# Antibody mutants against a vinculin-binding site-containing protein

The target is the vinculin-binding site-containing domain-containing protein from Euteleostomi.

Target sequence: MFVSSLQLDEGTSPEPEGSFVDYQTTMVKYSKAIAVTAQEMMTKSVTCPEELGCLASQVTTDYSQLALQGRLAAHTAEPEEIGFQIKTGVQELGHGCIFLVQKAGALQITPSDSYTKRELIECARTVTEKVLDCRRGLPSQ

Starting antibody Fv, with heavy (HC) and light (LC) chains each numbered sequentially: VH: EVTLKESGPALVKPTQTLTLTCTFSGFSLSDRYVLVGWIRQPPGKALEWLANIIVLNVKVYNPSLKNRLTISKDTSKNQVVLTMTNMDPVDTATYYCARGDLTPFDVWGQGTMVTVSS VL: DIQMTQSPSSLSASVGDRVTITCLASEDIKNSLAWYQQKPGKAPKLLIYAASKLQSGVPSRFSGSGSGTDYTLTISSLQPEDFATYYCQQYYKPPWTFGGGTKVEIK

Predicted structure:
């Protein structure tokens, strides 16, 4: 998803209206929202599995916004290595989000299954780690 | 082998605070999938769930008792502690600690009888 | 709160009998149902989880069935060591509630 968009950006990218710092700041905002939602999904898998569908949709929506902001940040980044680091972090987070959403769907069907709960918790932890990895390559703020 | 053992006073006076400790061996409280809970059973009566520590150290309490209960863990001592305030004779029961792998409770302590009387 | 209604409250049976114990939940618990055995003076022992899955080390004469709100524990051929009190428990959402128990006594 994000990689394919960046490969086409040279001829189809929207005209940037903000600065790298603006895109980075907005990207960080959505990454934090994803991490908070992932943590909530861990506890709801034990206390209220019926809420997992809504939380998974929230992850999906926030990742779409993060990927857009990440593409804009990568396009405006200097040096080009910073842009590559952003692209990589967004892709890794995207993979984590896909697995988390898949496990949320599975657990809603079979909430009695402790193995599926464990898998969801591991996916959510991985998402949180990918959020931190996304932030490590970025300027402070 | 995984074992749990409850410890605390056998006799408590009304209005006093009960403190029970569950000591574990054979596993670590650092495991993010291990849930630890307390269950009580009055003599001749059914089991009643009191509290759990679940993932992310979230504490979940029986709503009928939540203002009286505090659960905590000490990972360095491999212990979970339950505190119950304002004890009353109706709280006389055997108190169990138990472990679950994201529920249900698959390992139980032997239980400790707590009598509340003057 | 999810209420668990267990029946019968007691029963008498002979060695070799087929025993059936019922647990009704006040709402759908999505098979998040456990069965425990408890002997006098002892802690409960987990027999069945996820409504029908046998815990490691539990004899195959124990089985669980049901879905939604209606669940059953069956002992296919009662043995002398099976005389105990049995409890169901839902673990779908807190408070995690137990049934009132079924005492299985020798006839």
């Amino acid at each position: 998803m994000f990689v394919s968009s960046l490969q086409l950006d040279e001829g189809t990218s929207p005209e940037p209206e903000g600065s790298f710092v603006d895109y980075q700041t907005t990207m960080v905002k959505y990454s934090k929202a994803i991490a908070v939602t992932a943590q909530e999904m861990m506890t709801k898998s034990v206390t209220c599995p019926e809420e997992l569908g809504c939380l998974a949709s929230q992850v999906t929506t926030d990742y779409s916004q993060l990927a857009l902001q990440g593409r804009l940040a990568a396009h405006t980044a200097e040096p080009e290595e910073i842009g590559f680091q952003i692209k990589t972090g967004v892709q890794e987070l995207g993979h984590g989000c896909i697995f988390l959403v898949q496990k949320a769907g599975a657990l809603q069907i079979t909430p009695s299954d402790s193995y599926t709960k464990r898998e969801l918790i591991e996916c959510a932890r991985t998402v949180t780690e990918k959020v931190l990895d996304c932030r490590r390559g970025l300027p402070s703020q | 082998e995984v074992t749990l053992k409850e410890s605390g006073p056998a006799l408590v006076k009304p209005t006093q605070t009960l403190t029970l400790t569950c000591t574990f061996s054979g596993f670590s409280l650092s495991d993010r999938y291990v849930l630890v809970g307390w269950i009580r059973q009055p003599p001749g009566k059914a089991l009643e769930w009191l509290a759990n520590i679940i993932v992310l150290n979230v504490k979940v309490y029986n709503p009928s008792l939540k203002n009286r209960l505090t659960i905590s863990k000490d990972t360095s001592k491999n212990q979970v502690v339950l505190t119950m305030t304002n004890m009353d004779p109706v709280d006389t029961a055997t108190y169990y600690c138990a472990r679950g792998d994201l529920t249900p409770f698959d390992v139980w302590g032997q239980g400790t009888m707590v009598t509340v009387s003057s | 709160d999810i209420q668990m209604t267990q029946s019968p409250s007691s029963l008498s049976a002979s060695v070799g009998d087929r025993v059936t114990i019922t647990c009704l939940a006040s709402e759908d618990i999505k098979n998040s149902l456990a069965w425990y055995q408890q002997k006098p003076g002892k802690a409960p022992k987990l027999l069945i989880y996820a409504a029908s899955k046998l815990q490691s080390g539990v004899p195959s004469r124990f089985s669980g069935s049901g879905s939604g709100t209606d669940y059953t524990l069956t002992i296919s051929s009662l043995q002398p060591e099976d005389f105990a009190t049995y409890y169901c428990q839902q673990y779908y959402k807190p408070p995690w509630t137990f049934g009132g128990g079924t005492k299985v006594e020798i006839k």

All structures and binding effects here are predictions, obtained by evaluating computer-generated interfaces rather than by measurement.

## The HC loops and the target helices

What does HC L56F do in the starting antibody, the initial working design? It is computed to be unfavorable, so leucine stays. In CDR-H2, L56 rests against target Q39 and M42, whereas phenylalanine keeps only M42. A flat, rigid ring may follow this helix surface less well than a branched side chain.

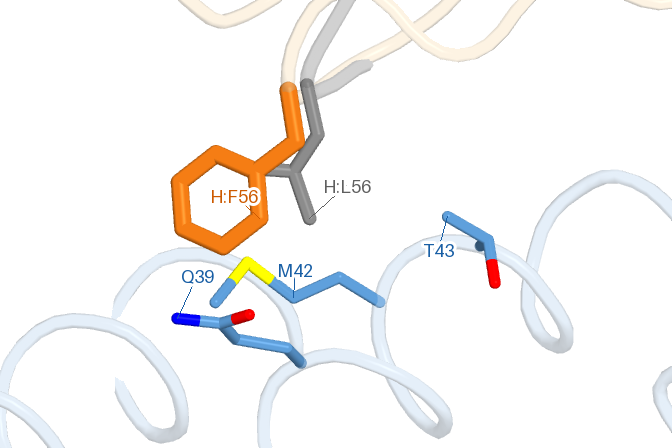
HC L56F near target Q39, M42 and T43, with the old side chain gray, the new one orange and target residues blue. Throughout, dashed lines are the polar contacts of just the one model drawn; some don't hold up in repeat predictions, and the text doesn't count them.

How does the same ring fare next door, in HC V55F? It is predicted to be tolerated, with no clear gain, and valine is retained. Both side chains lie against target M42 and T43. Contacts elsewhere shift in both directions: for example, HC V60 gains target T47 while HC I54 loses target V46.

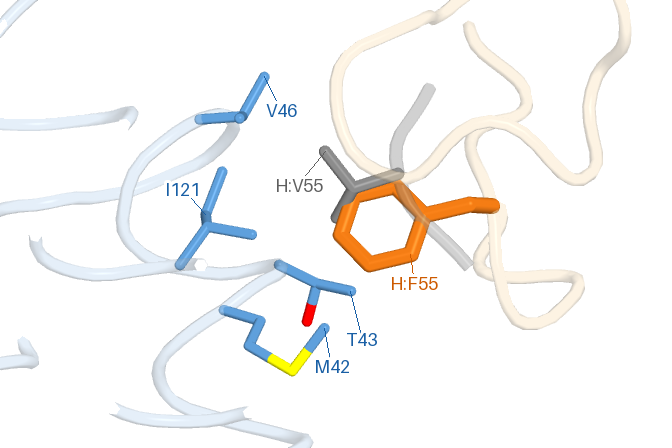
HC V55F with target M42, T43, V46 and I121.

What follows from HC L102D in CDR-H3? This mutation is expected to reduce affinity sharply and is dropped. L102 nestles against target K117, R118 and I121, but the mutant cannot be placed reliably on the target. Although two of those residues are positively charged, their hydrocarbon stems probably join I121 in a greasy patch that suits leucine better than a short, charged aspartate.

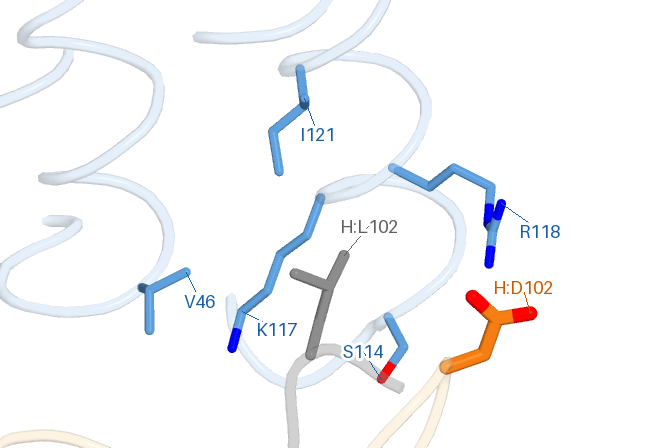
HC L102D, overlaid on the working design's pose, with target V46, S114, K117, R118 and I121.

## Around the target's S112 loop and the adjoining helix

Does LC N31S change anything in CDR-L1? It is computed to be neutral, leaving the working design as it is. Asparagine and serine both only graze target S112, so shortening this polar side chain probably gives up little.

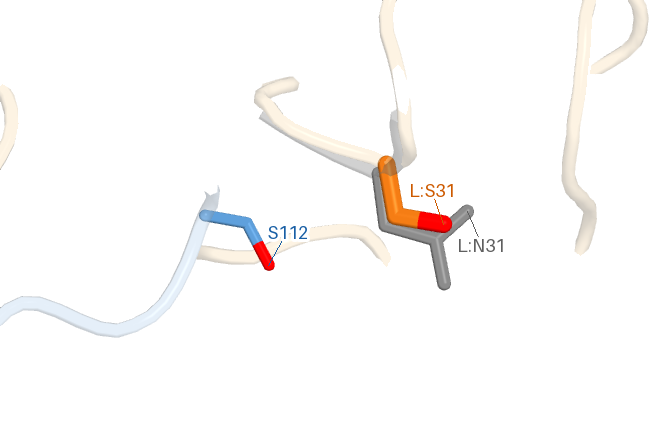
LC N31S beside target S112.

What happens with HC Y33K in CDR-H1? The mutation is predicted to be severely damaging, and tyrosine stays. Y33 lies against target R118, I121 and E122 and forms a hydrogen bond with E122; the mutant yields no dependable binding arrangement. Lysine could in principle pair with E122, but it lacks the broad ring and would bring positive charge near R118, either of which may account for the loss.

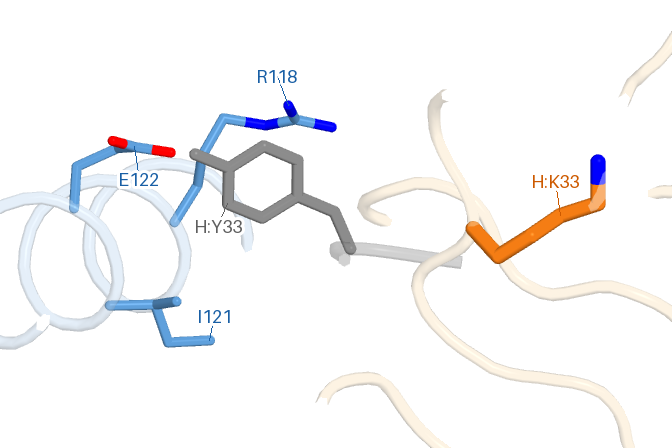
HC Y33K, superimposed on the working design's pose, with target R118, I121 and E122.

How does HC D101N, an acid-to-amide change in CDR-H3, compare? It is expected to reduce affinity and is not kept. D101 forms a salt bridge with target R118, while asparagine finds no consistent partner. HC V55 and L102 also lose packing contacts. Since the two side chains are similar in size, the missing charge is the likely cause.

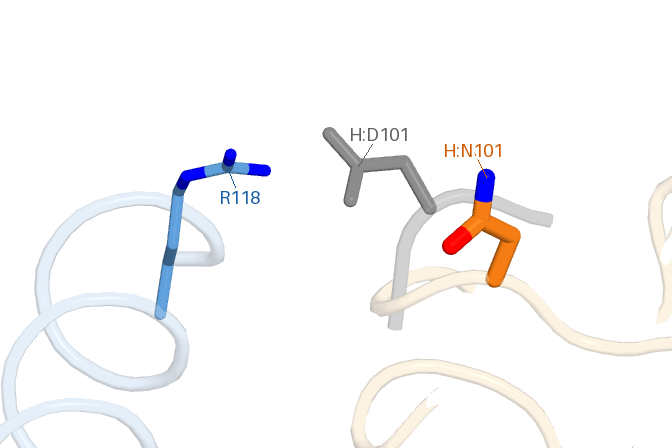
HC D101N beside target R118.

## The LC loops and CDR-H2

What is the effect of LC K93S in CDR-L3? It is computed to be strongly unfavorable, so lysine remains. K93 only brushes target T47 and E50, yet no trustworthy complex emerges with serine. Attraction to the acidic E50 may matter, but such faint contacts do not explain the size of the effect.

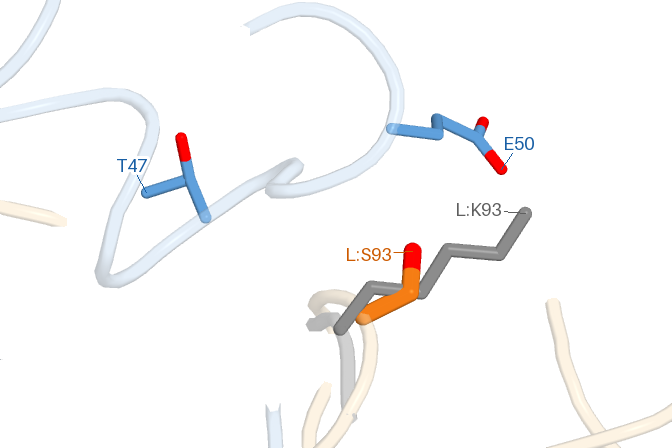
LC K93S with target T47 and E50.

What about adding a lysine, in LC N31K? Affinity is expected to stay about the same, and the mutation is not adopted. Like asparagine and serine, lysine scarcely reaches target S112, which suggests that this position contributes little. The hydrogen bond from LC Y92 to target E50 disappears without an evident cost.

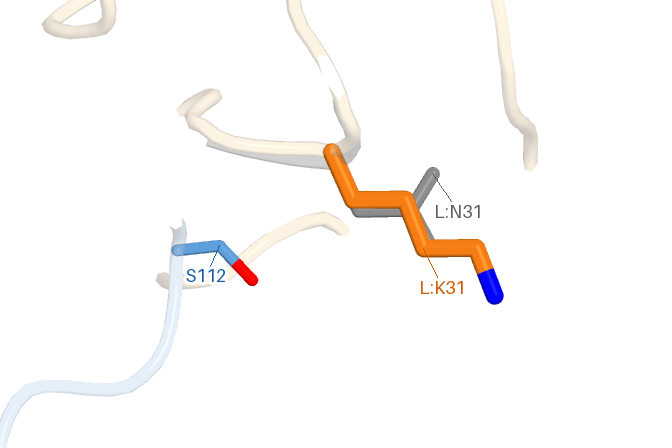
LC N31K next to target S112.

Where does HC V55Y rank? It is predicted to be damaging, and valine again stays. Tyrosine holds on to target M42 but loses T43, and LC Y92 loses its contact with target P49. Because phenylalanine is tolerated here, the ring alone is an unlikely cause; the added hydroxyl may be too polar or extend too far.

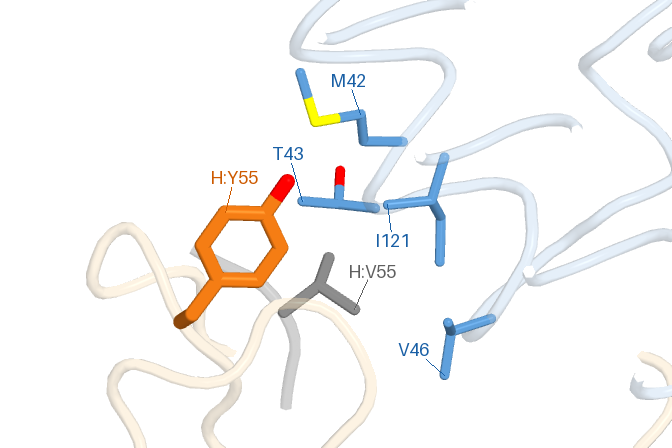
HC V55Y among target M42, T43, V46 and I121.

How does the interface respond to HC V60N in CDR-H2? The mutation is computed to be highly unfavorable and is discarded. V60 makes only glancing contact with target T47, and the mutant's placement on the target is uncertain. The contacts offer little explanation, though a polar amide might disturb local packing that valine supports.

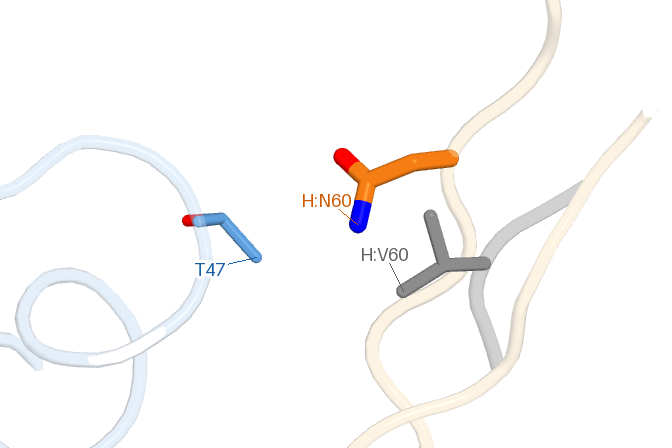
HC V60N beside target T47.

## The HC near target S114 and T43

What comes of removing a CDR-H3 side chain with HC T103G? This is expected to enhance affinity, and the mutant becomes the working design. T103 skims target S114 and K117, and glycine skims only S114. The HC L102 backbone gains a hydrogen bond to S114, but that bond also appears in neutral and unfavorable mutants, so it is not a sufficient explanation. Glycine may let the loop settle more comfortably.

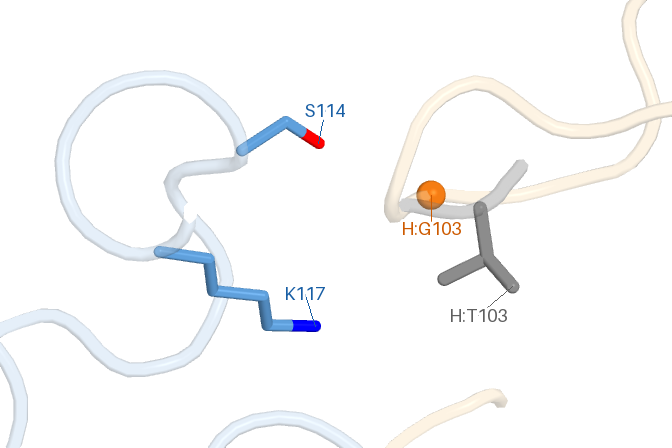
HC T103G with target S114 and K117.

With HC G103 in place, what does HC V58K do? It is predicted to be advantageous and is carried forward. Valine and lysine both sit against target T43 from CDR-H2, so the contacts do not reveal why. Lysine's long stem may preserve the packing while its charged tip stays in water.

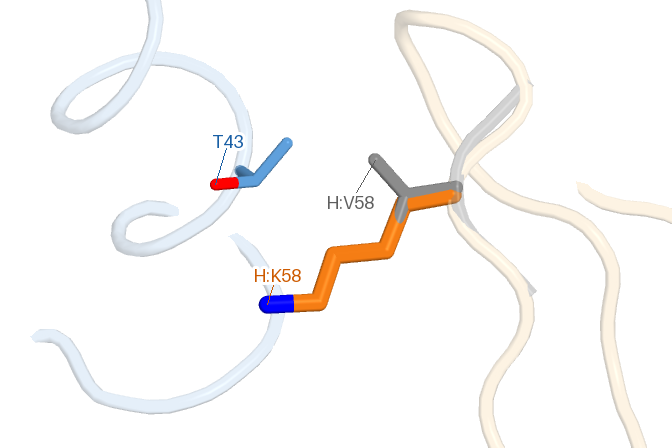
HC V58K beside target T43.

## CDR-L3 and the target surface around T47

How does LC P94T affect this working design? It is computed to be favorable and is kept too. Proline leans on target T47; threonine retains that contact and adds a hydrogen bond between the two backbones. Unlike proline, it has a backbone NH to donate and more freedom to turn, which may help. Nearby, HC V60 meets target T47, LC K93 meets target C48, and LC S32 bonds to the backbone of target S112. Some contacts lapse, including LC W96 with target V46, so the gain may reflect the whole rearrangement.

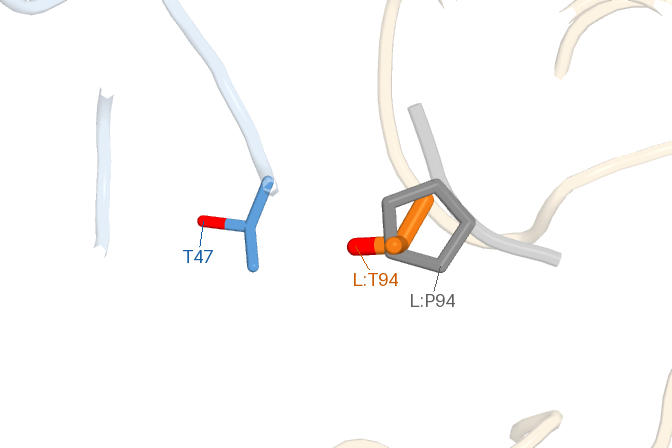
LC P94T beside target T47.

What if that threonine becomes tyrosine, in LC T94Y? The change is expected to reduce affinity greatly, so threonine stays. Tyrosine keeps both the packing and the backbone bond with target T47, and also reaches V46. However, HC V60 loses target T47 and LC S32 loses its bond to target S112. The bulky ring may nudge neighboring loops out of place, at a cost the backbone bond cannot offset.

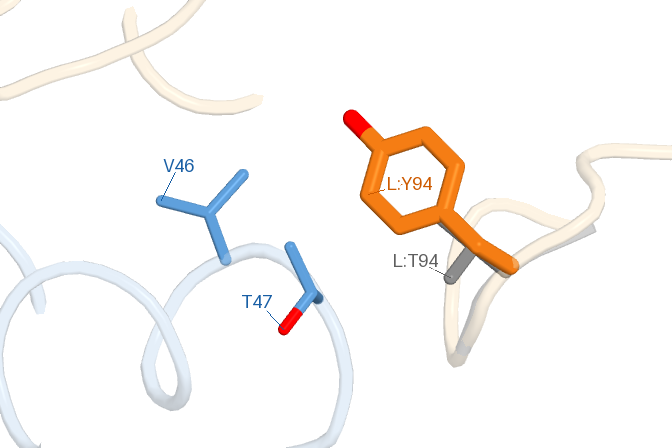
LC T94Y with target V46 and T47.

What does LC Y91D do in the same loop? It is predicted to be tolerated without benefit and is not adopted. Y91 lightly touches target V46, S112 and K117. Aspartate makes no lasting contact, even with the positive K117, which suggests that neither side chain contributes much directly.

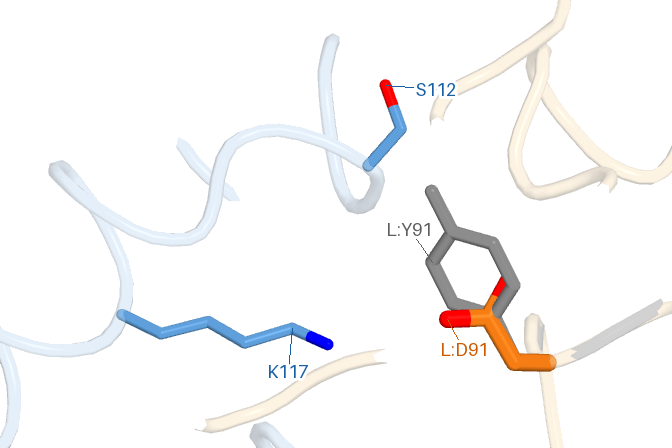
LC Y91D with target S112 and K117.

## The interface as a whole

The best design of the series is HC V58K + HC T103G + LC P94T, a combination expected to enhance affinity greatly over the start.

Its sequence: VH: EVTLKESGPALVKPTQTLTLTCTFSGFSLSDRYVLVGWIRQPPGKALEWLANIIVLNKKVYNPSLKNRLTISKDTSKNQVVLTMTNMDPVDTATYYCARGDLGPFDVWGQGTMVTVSS VL: DIQMTQSPSSLSASVGDRVTITCLASEDIKNSLAWYQQKPGKAPKLLIYAASKLQSGVPSRFSGSGSGTDYTLTISSLQPEDFATYYCQQYYKTPWTFGGGTKVEIK

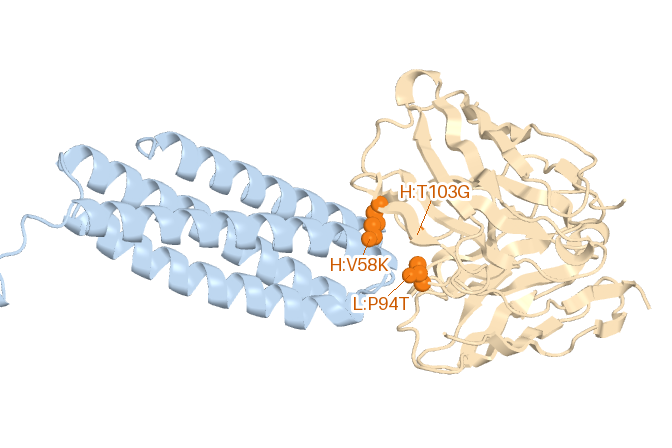
The whole final complex, with the target pale blue, the binder pale orange and the side chains that differ from the start as orange spheres.

Along the target helix bearing K117, R118, I121 and E122, the predictions favor an aromatic HC Y33, a hydrophobic HC L102 and an acidic HC D101 paired with R118. Against target Q39, M42 and T43, they favor nonpolar CDR-H2 residues: valine or phenylalanine at HC 55, and leucine at HC 56. Lysine is preferred to valine at HC 58, and glycine to threonine at HC 103.

Near target T47, the models favor a nonpolar HC V60 and a compact LC T94 that can bond through its backbone. They also favor keeping LC K93, which forms a salt bridge with target E50 in the final complex. LC 31 and LC 91 accept the substitutions tried.

The changes predicted to be worth avoiding are trading the packing of HC Y33 or L102 for a seemingly complementary charge, neutralizing HC D101 or LC K93, adding polarity at HC 55 or 60, and placing a large ring at HC 56 or LC 94.